Client: The target is 6-carboxy-5,6,7,8-tetrahydropterin synthase, and the binder is an antibody Fv. How does the starting design sit on it?

Target sequence: MKLQAIRLHDFSMGHRVIGEGPDNKCAHLHGHNYRVIFYCESEQESDTDNSSGYVVNLSIVKEKLCMWVEDNYDHRMMIWDKDPILSKLQELEPDHIVSVPFKPSTENIAHHLLTVVGPLQLAGTGARLTKVEIIETMKCSSIAEI

Starting design: VH: DVQLQESGPSLVKPSQTLSLTCSVTGDSITRHAWSWIRKFPGNRLEYMGYVLNEEFIYYNPSLKSRISITRDTSKNQYYLDLNSVTTEDTATYYCANYRQGYWGQGTLVTVSA VL: DIVLTQSPATLSVTPGNSVSLSCRASQSKKGTFHWYQQKSHESPRLLIKYASTRESGIPSRFRGRGRGTRFRLSINSVETEDFGMYFCQQRNIFNSTFGGGTKLEIK

Predicted starting complex, target first:
Amino acid sequence: MKLQAIRLHDFSMGHRVIGEGPDNKCAHLHGHNYRVIFYCESEQESDTDNSSGYVVNLSIVKEKLCMWVEDNYDHRMMIWDKDPILSKLQELEPDHIVSVPFKPSTENIAHHLLTVVGPLQLAGTGARLTKVEIIETMKCSSIAEI
Amino acid sequence: DVQLQESGPSLVKPSQTLSLTCSVTGDSITRHAWSWIRKFPGNRLEYMGYVLNEEFIYYNPSLKSRISITRDTSKNQYYLDLNSVTTEDTATYYCANYRQGYWGQGTLVTVSA
Amino acid sequence: DIVLTQSPATLSVTPGNSVSLSCRASQSKKGTFHWYQQKSHESPRLLIKYASTRESGIPSRFRGRGRGTRFRLSINSVETEDFGMYFCQQRNIFNSTFGGGTKLEIK
Repeated sequence: MKLQAIRLHDFSMGHRVIGEGPDNKCAHLHGHNYRVIFYCESEQESDTDNSSGYVVNLSIVKEKLCMWVEDNYDHRMMIWDKDPILSKLQELEPDHIVSVPFKPSTENIAHHLLTVVGPLQLAGTGARLTKVEIIETMKCSSIAEI
Repeated sequence: DVQLQESGPSLVKPSQTLSLTCSVTGDSITRHAWSWIRKFPGNRLEYMGYVLNEEFIYYNPSLKSRISITRDTSKNQYYLDLNSVTTEDTATYYCANYRQGYWGQGTLVTVSA
Repeated sequence: DIVLTQSPATLSVTPGNSVSLSCRASQSKKGTFHWYQQKSHESPRLLIKYASTRESGIPSRFRGRGRGTRFRLSINSVETEDFGMYFCQQRNIFNSTFGGGTKLEIK
């Protein structure tokens, strides 16, 4: 039996996604009120003898993932590290630019949280991040899943 | 329990490549990210970088043009290559997991003509 | 990049007395903060993770506290085994920096 711990977190963040052609509206600086949903499992194989009854501690998910997003993404501007405007933005807002090694589309943000942030933040806790959903608007979301 | 051990040459000539191996036992290398850290003779520590997997590797910007960190999951090992060394790269080199709760014993590498 | 400044550089203490080591970050970055001990001829040892949580097996006389740009490591009733180097570290996914260290030595 596989048990999951699920927590959501809301954050506001700006970004732009360049390189999709001259009429790409996402290439202008803009922002969203995002909702991220984290799905975690125990690294231990569930034991059918029931003696453990393990569920991933939701406080670990909050502390390692939700608060990480709060501290690192909330009220920040996310910019690809090869974006030509990066250095000018860092000059204007030295403490509030998030430079990332990927174009900051919602799909890439979810993938990064799943494959990089999760493994690094949860290391040694006994929990594993298996799915990330990001809701960008009421009509748009992206899912990264193992 | 997880154990790490550095191996490689103790003496490297200037302009050559410093190459080190970290052998990991007690867990699969794929379950964690793995770091290289060095300590200079003046007791200053420098974080060099880490490898999570083949698609995500972090390098300290001061070393970015010279450093490569790779892994071999079949051997349960990860590696440091530092190109174009100078005497200023003389240090004790440590491997450690990303959380830095497990460290190797360290290996002194001297860069000298 | 963040610079971590540890003070004092050297701290002389008689065993049994208590000390406090300081680490200051040049910026308030969203990362995690950790303390390490390194005795002569040994590898660094993680003492305090996440500013205030002792690593397993670390004696209760070691206490960490702080947030933002100012962090402290306290050692109550220093024992002879505690002498050596102490390093602070700020770590995030895209950056990691150590302080310059404090040498704790017998007075």

Consultant: All structures and binding effects here are computed, with no experimental measurements behind them. Numbering runs sequentially along each chain. Binder residues carry the label heavy or light, and the rest belong to the target.

The antibody rests mainly on a helical, largely hydrophobic surface. Heavy Y50 in CDR-H2 and heavy Y98 in CDR-H3 lie against L120. Also in CDR-H2, heavy L52 covers V116 and P119, while heavy F56 meets H112 and V116. From CDR-L3, light I93 nestles against W68, V117 and L120, and light F94 touches P101 and H112. Light Y50 in CDR-L2 hydrogen-bonds to K64. Light K30 in CDR-L1 lies along D71 and N72, near the like charge of R76.

Client: With that design as the parent, what does heavy L52->M do?

Consultant: It ranks far lower. The leucine sits on V116 and P119, but with methionine the complex has no reliable predicted arrangement, so there are no new contacts to inspect. Both side chains are hydrophobic, which suggests that leucine's compact, branched shape matters too. The parent stays.

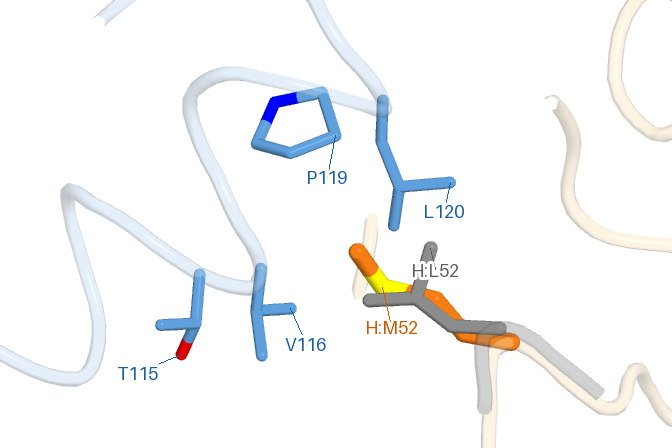
Heavy L52->M near T115, V116, P119 and L120, with the old side chain in gray, the new one in orange and target residues in blue. In every panel, a dashed line is a polar contact in that particular model; a bond that most other predictions lack is treated as absent in the text.

Client: How does light F94->W fare?

Consultant: Predicted binding is about the same. The phenylalanine touches P101 and H112, whereas the tryptophan lies against W68 and N72. The larger ring seems to trade one patch for another without a net gain, so light F94 is kept.

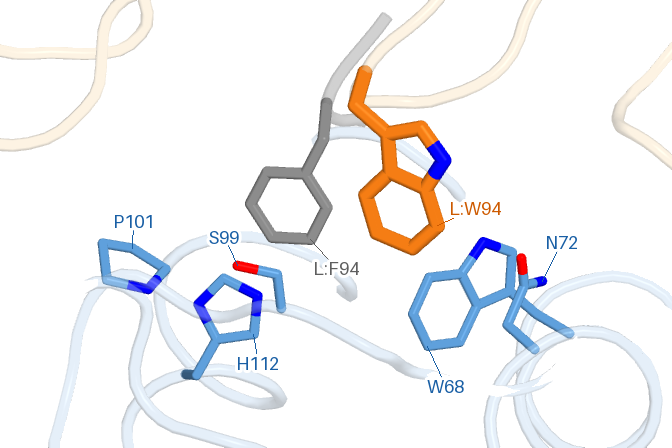
Light F94->W with the target's W68, N72, S99, P101 and H112.

Client: What about heavy L52->R?

Consultant: That is predicted to destabilize the complex severely. Leucine's fit on V116 and P119 gives way to a model with no dependable placement of the antibody. Arginine is long and charged, and those nonpolar residues offer nothing to pair with its charge, a plausible reason for the loss. The replacement is dropped.

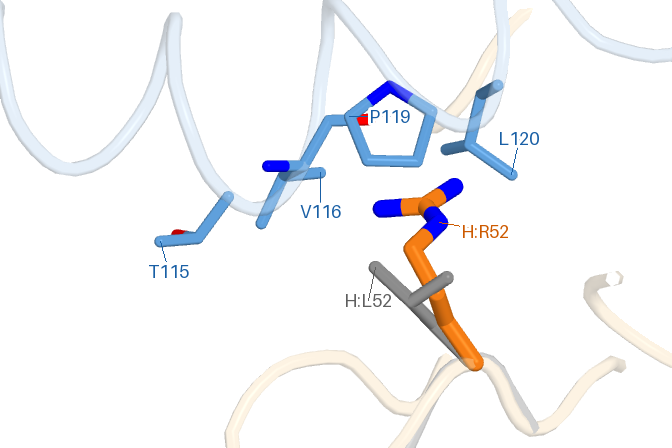
Heavy L52->R near T115, V116, P119 and L120, with the variant laid onto the earlier design's pose.

Client: And heavy L52->G?

Consultant: It is expected to hurt badly. Glycine removes the side chain that covers V116 and P119 and loosens the backbone, and the binding arrangement becomes uncertain. Taken with methionine and arginine, this suggests the spot wants nonpolar bulk of a particular shape. Leucine remains.

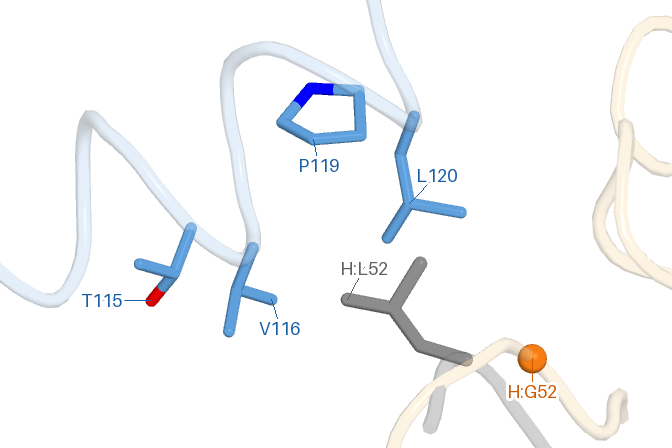
Heavy L52->G beside the target's T115, V116, P119 and L120.

Client: What happens in CDR-H3 with heavy Y98->K?

Consultant: Binding is predicted to weaken greatly. The tyrosine rests on L120, while the lysine variant cannot be placed on the target with confidence. A flexible, charged chain is probably a poor substitute for a broad ring beside a leucine. The parent is unchanged.

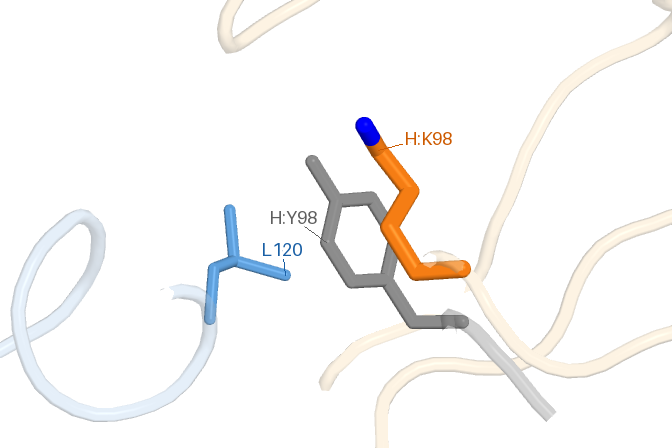
Heavy Y98->K and the target's L120.

Client: How does heavy Y98->M compare with the parent?

Consultant: It also ranks much lower. The ring that meets L120 is gone, and no trustworthy arrangement emerges. Methionine is uncharged and hydrophobic, so charge alone is unlikely to explain the lysine result. The missing tyrosine is the common factor, and it stays in the design.

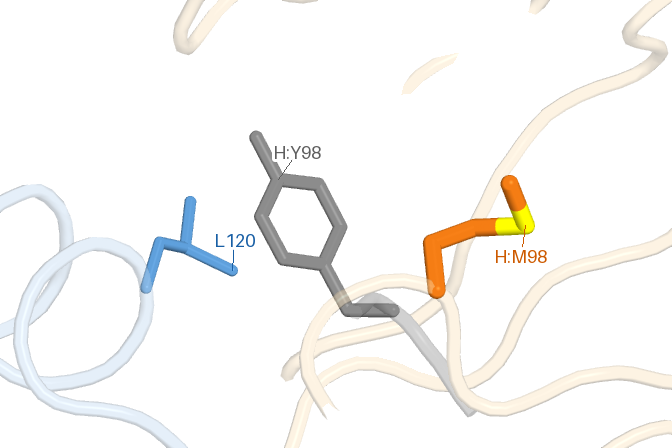
Heavy Y98->M near L120, with the variant laid onto the earlier design's pose.

Client: What does heavy N53->Y do in CDR-H2?

Consultant: The ranking hardly moves. The asparagine only grazes T115, while the tyrosine both leans on it and hydrogen-bonds to it. That looks like a fuller fit, and the contacts don't explain why it brings no gain. Heavy N53 is retained.

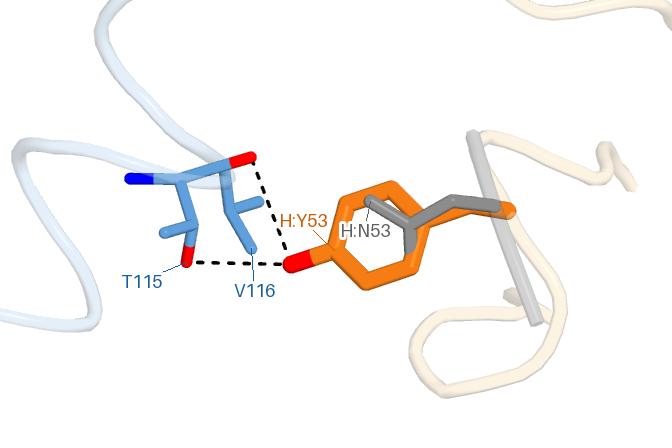
Heavy N53->Y with the target's T115 and V116.

Client: And light Y50->E?

Consultant: This is predicted to strengthen binding. The tyrosine's hydrogen bond to K64 becomes a salt bridge between glutamate and lysine. The glutamate also comes near the negative E63, but the attraction presumably outweighs that repulsion. Elsewhere, light F94 picks up contact with W68, which may contribute. The design with light E50 becomes the parent.

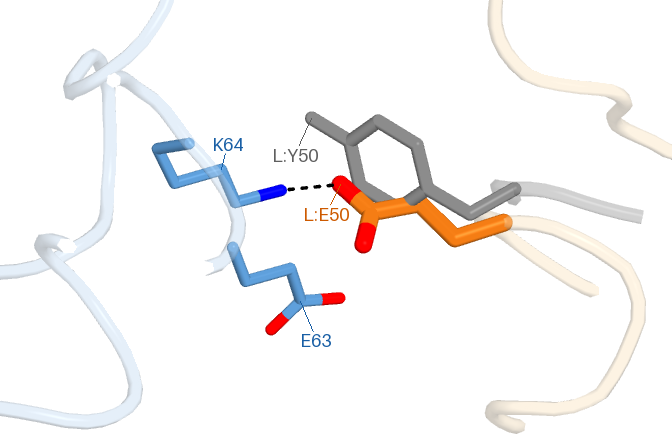
Light Y50->E beside the target's E63 and K64.

Client: On that parent, what is the effect of heavy Y98->V?

Consultant: The variant is predicted to bind far worse. Tyrosine reaches L120, whereas valine leaves the antibody without a credible position. A short, branched side chain does not rescue this site, any more than the longer lysine or methionine. Tyrosine's ring may be needed for contact, for shaping the loop, or for both, and it is kept.

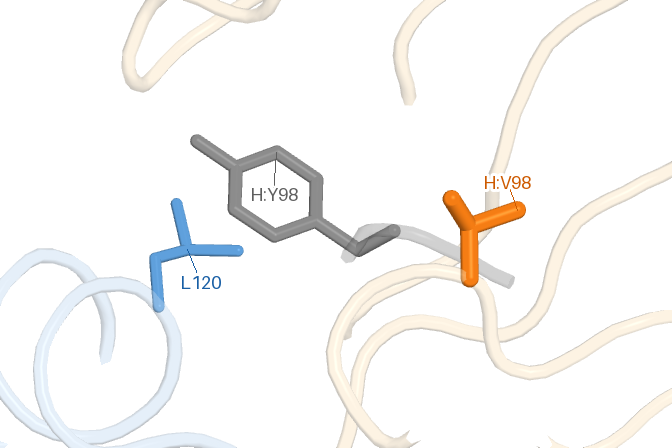
Heavy Y98->V next to the target's L120.

Client: What about heavy F56->M together with heavy Y98->M?

Consultant: The pair is expected to hurt greatly. It removes the ring lying on H112 and V116 along with the ring on L120, and the modelled complex is too uncertain to read. Heavy Y98->M causes a large drop by itself on the earlier parent, so this trial says little about methionine at heavy 56. Neither replacement is carried forward.

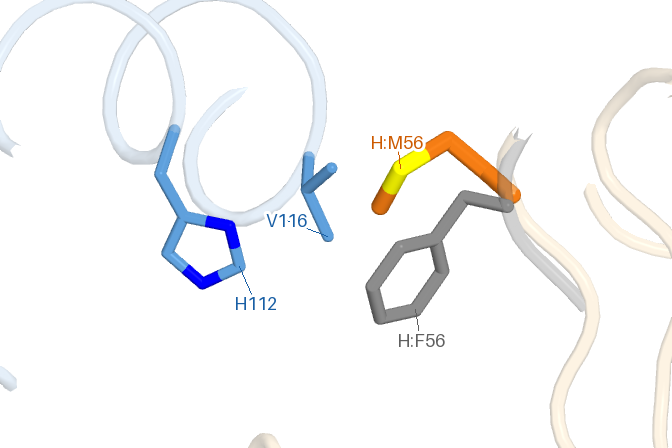
Heavy F56->M near H112 and V116, with the variant laid onto the earlier design's pose.

Client: How do heavy H32->D and heavy F56->W fare together?

Consultant: They are predicted to stabilize the complex. In CDR-H1, the histidine has no lasting contact with the target, and the aspartate just brushes the loop residue A123. The tryptophan keeps phenylalanine's contacts with H112 and V116 and extends to P101, while light I93 loses touch with V117. The wider ring or the approach to the loop could be responsible, but this trial cannot separate them. Both replacements enter the parent.

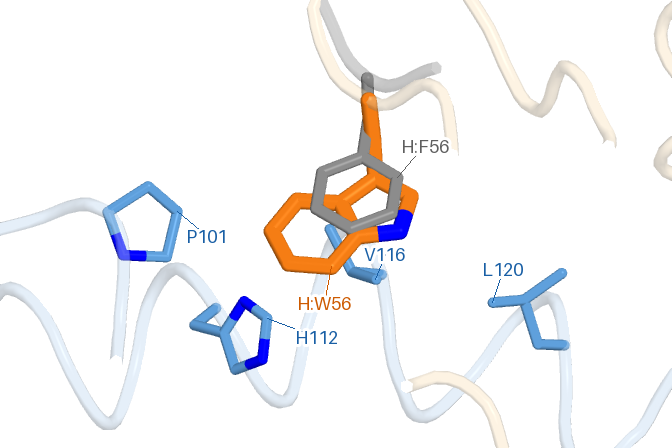
Heavy F56->W with the target's P101, H112, V116 and L120.

Client: What comes of light N92->Q with light I93->L?

Consultant: They leave predicted binding essentially unchanged. The asparagine skims N72, and the glutamine finds no steady partner. The leucine keeps isoleucine's contacts with W68 and L120 and adds V117, but light F94 comes away from W68. These small gains and losses may cancel, though the separate effects are unknown. The parent stands.

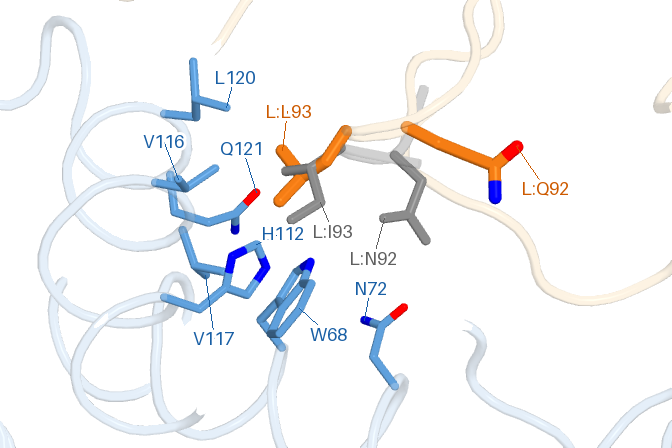
Light I93->L and light N92->Q with the target's W68, N72, H112, V116, V117, L120 and Q121.

Client: And heavy W56->L?

Consultant: It ranks higher. Tryptophan spans P101, H112 and V116, whereas leucine sits on V116 and P119, and the wider interface shifts with it. Heavy R31 forms a backbone-to-backbone hydrogen bond with G124, heavy D32 settles against that same glycine, and light I93 regains V117. In exchange, heavy L52 leaves V116, heavy Y98 leaves L120, and light F94 leaves W68.

The smaller side chain may let the antibody reseat so that CDR-H1 engages the target's loop. This design becomes the parent.

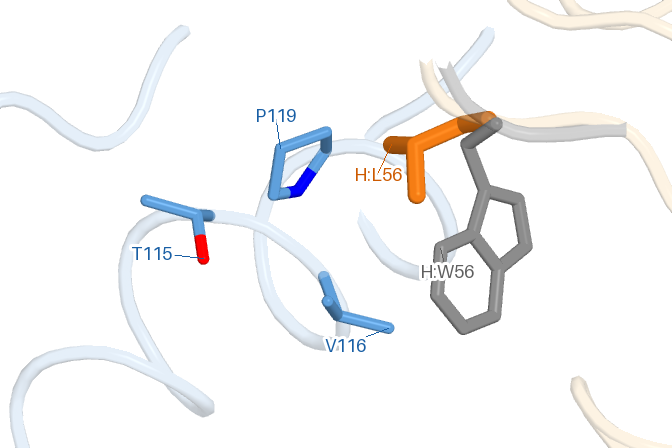
Heavy W56->L near T115, V116 and P119, with the old binder laid onto the new pose.

Client: What does light N95->S do in CDR-L3?

Consultant: It is expected neither to help nor to hurt. Neither asparagine nor serine holds a steady contact with the target, which fits a neutral exchange of small polar residues. Light K30 returns to D71 and N72, and also to the like-charged R76, with no evident net benefit. Light N95 stays.

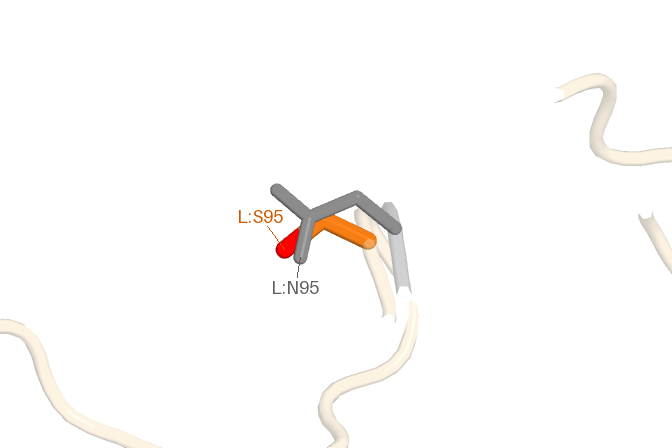
Light N95->S, with no target residue close enough to be drawn.

Client: How does heavy L56->F turn out?

Consultant: It is predicted to bind worse. The side chain moves from V116 and P119 back to H112 and V116. Heavy L52 regains V116 but loses P119, and heavy Y98 returns to L120. Meanwhile, the backbone hydrogen bond from heavy R31 and the contact from heavy D32, both with G124, disappear. Since both aromatic residues rank below leucine and lack those G124 contacts, a ring here probably favors a less productive seating. Leucine is kept.

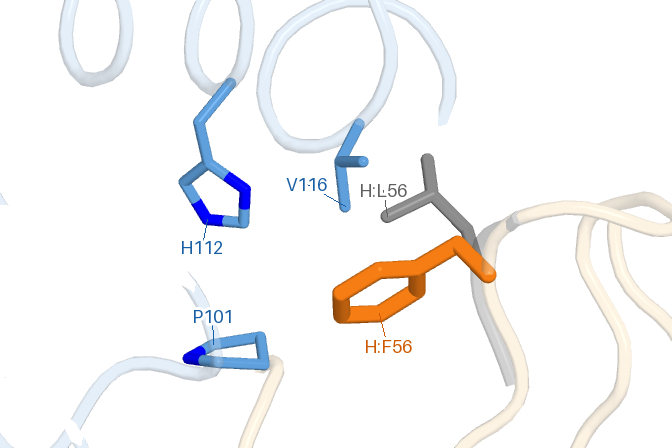
Heavy L56->F near P101, H112 and V116, with the old binder laid onto the new pose.

Client: Which design is best overall?

Consultant: The one carrying light Y50->E, heavy H32->D and leucine in place of the original heavy F56. It ranks far higher than the start, although its predicted interface is only moderately confident.

Final design: VH: DVQLQESGPSLVKPSQTLSLTCSVTGDSITRDAWSWIRKFPGNRLEYMGYVLNEELIYYNPSLKSRISITRDTSKNQYYLDLNSVTTEDTATYYCANYRQGYWGQGTLVTVSA VL: DIVLTQSPATLSVTPGNSVSLSCRASQSKKGTFHWYQQKSHESPRLLIKEASTRESGIPSRFRGRGRGTRFRLSINSVETEDFGMYFCQQRNIFNSTFGGGTKLEIK

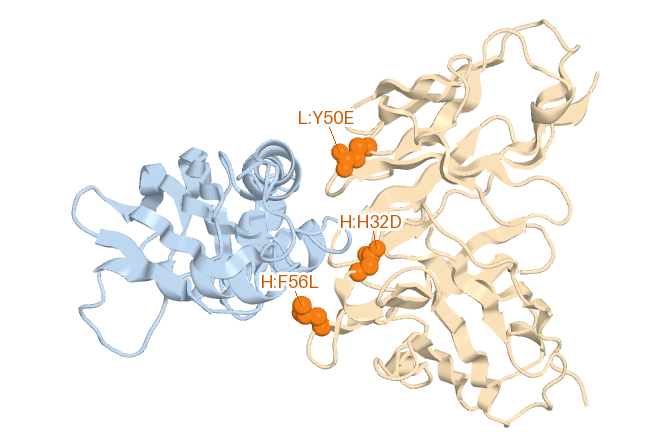
The whole final complex, with the target in pale blue, the binder in pale orange and side chains that differ from the start as orange spheres.

Client: So what does this target want from a binder?

Consultant: The predictions favor well-shaped hydrophobic cover over its helical surface. Leucine at heavy 52 covers P119 and L120, leucine at heavy 56 covers V116 and P119, and heavy Y50 rests on L120. Light I93 meets W68, V117 and L120, with light F94 on H112.

Around that core, they favor an acidic side chain at light 50 to pair with K64, despite nearby E63. The target's loop is engaged by the heavy R31 backbone and heavy D32 at G124, though the aspartate's own contribution is never isolated. Heavy R99 hydrogen-bonds to the backbone of Q121 and A123, while sitting near the like charge of K64.

The predictions argue against methionine, arginine or glycine at heavy 52, and prefer leucine to phenylalanine or tryptophan at heavy 56. They also favor keeping heavy Y98: lysine, methionine and valine all rank far lower in earlier parents, even though its contact with L120 is absent from the final model. Larger rings at heavy 53 or light 94 bring no predicted gain, so a new contact is not in itself a reason to keep a replacement.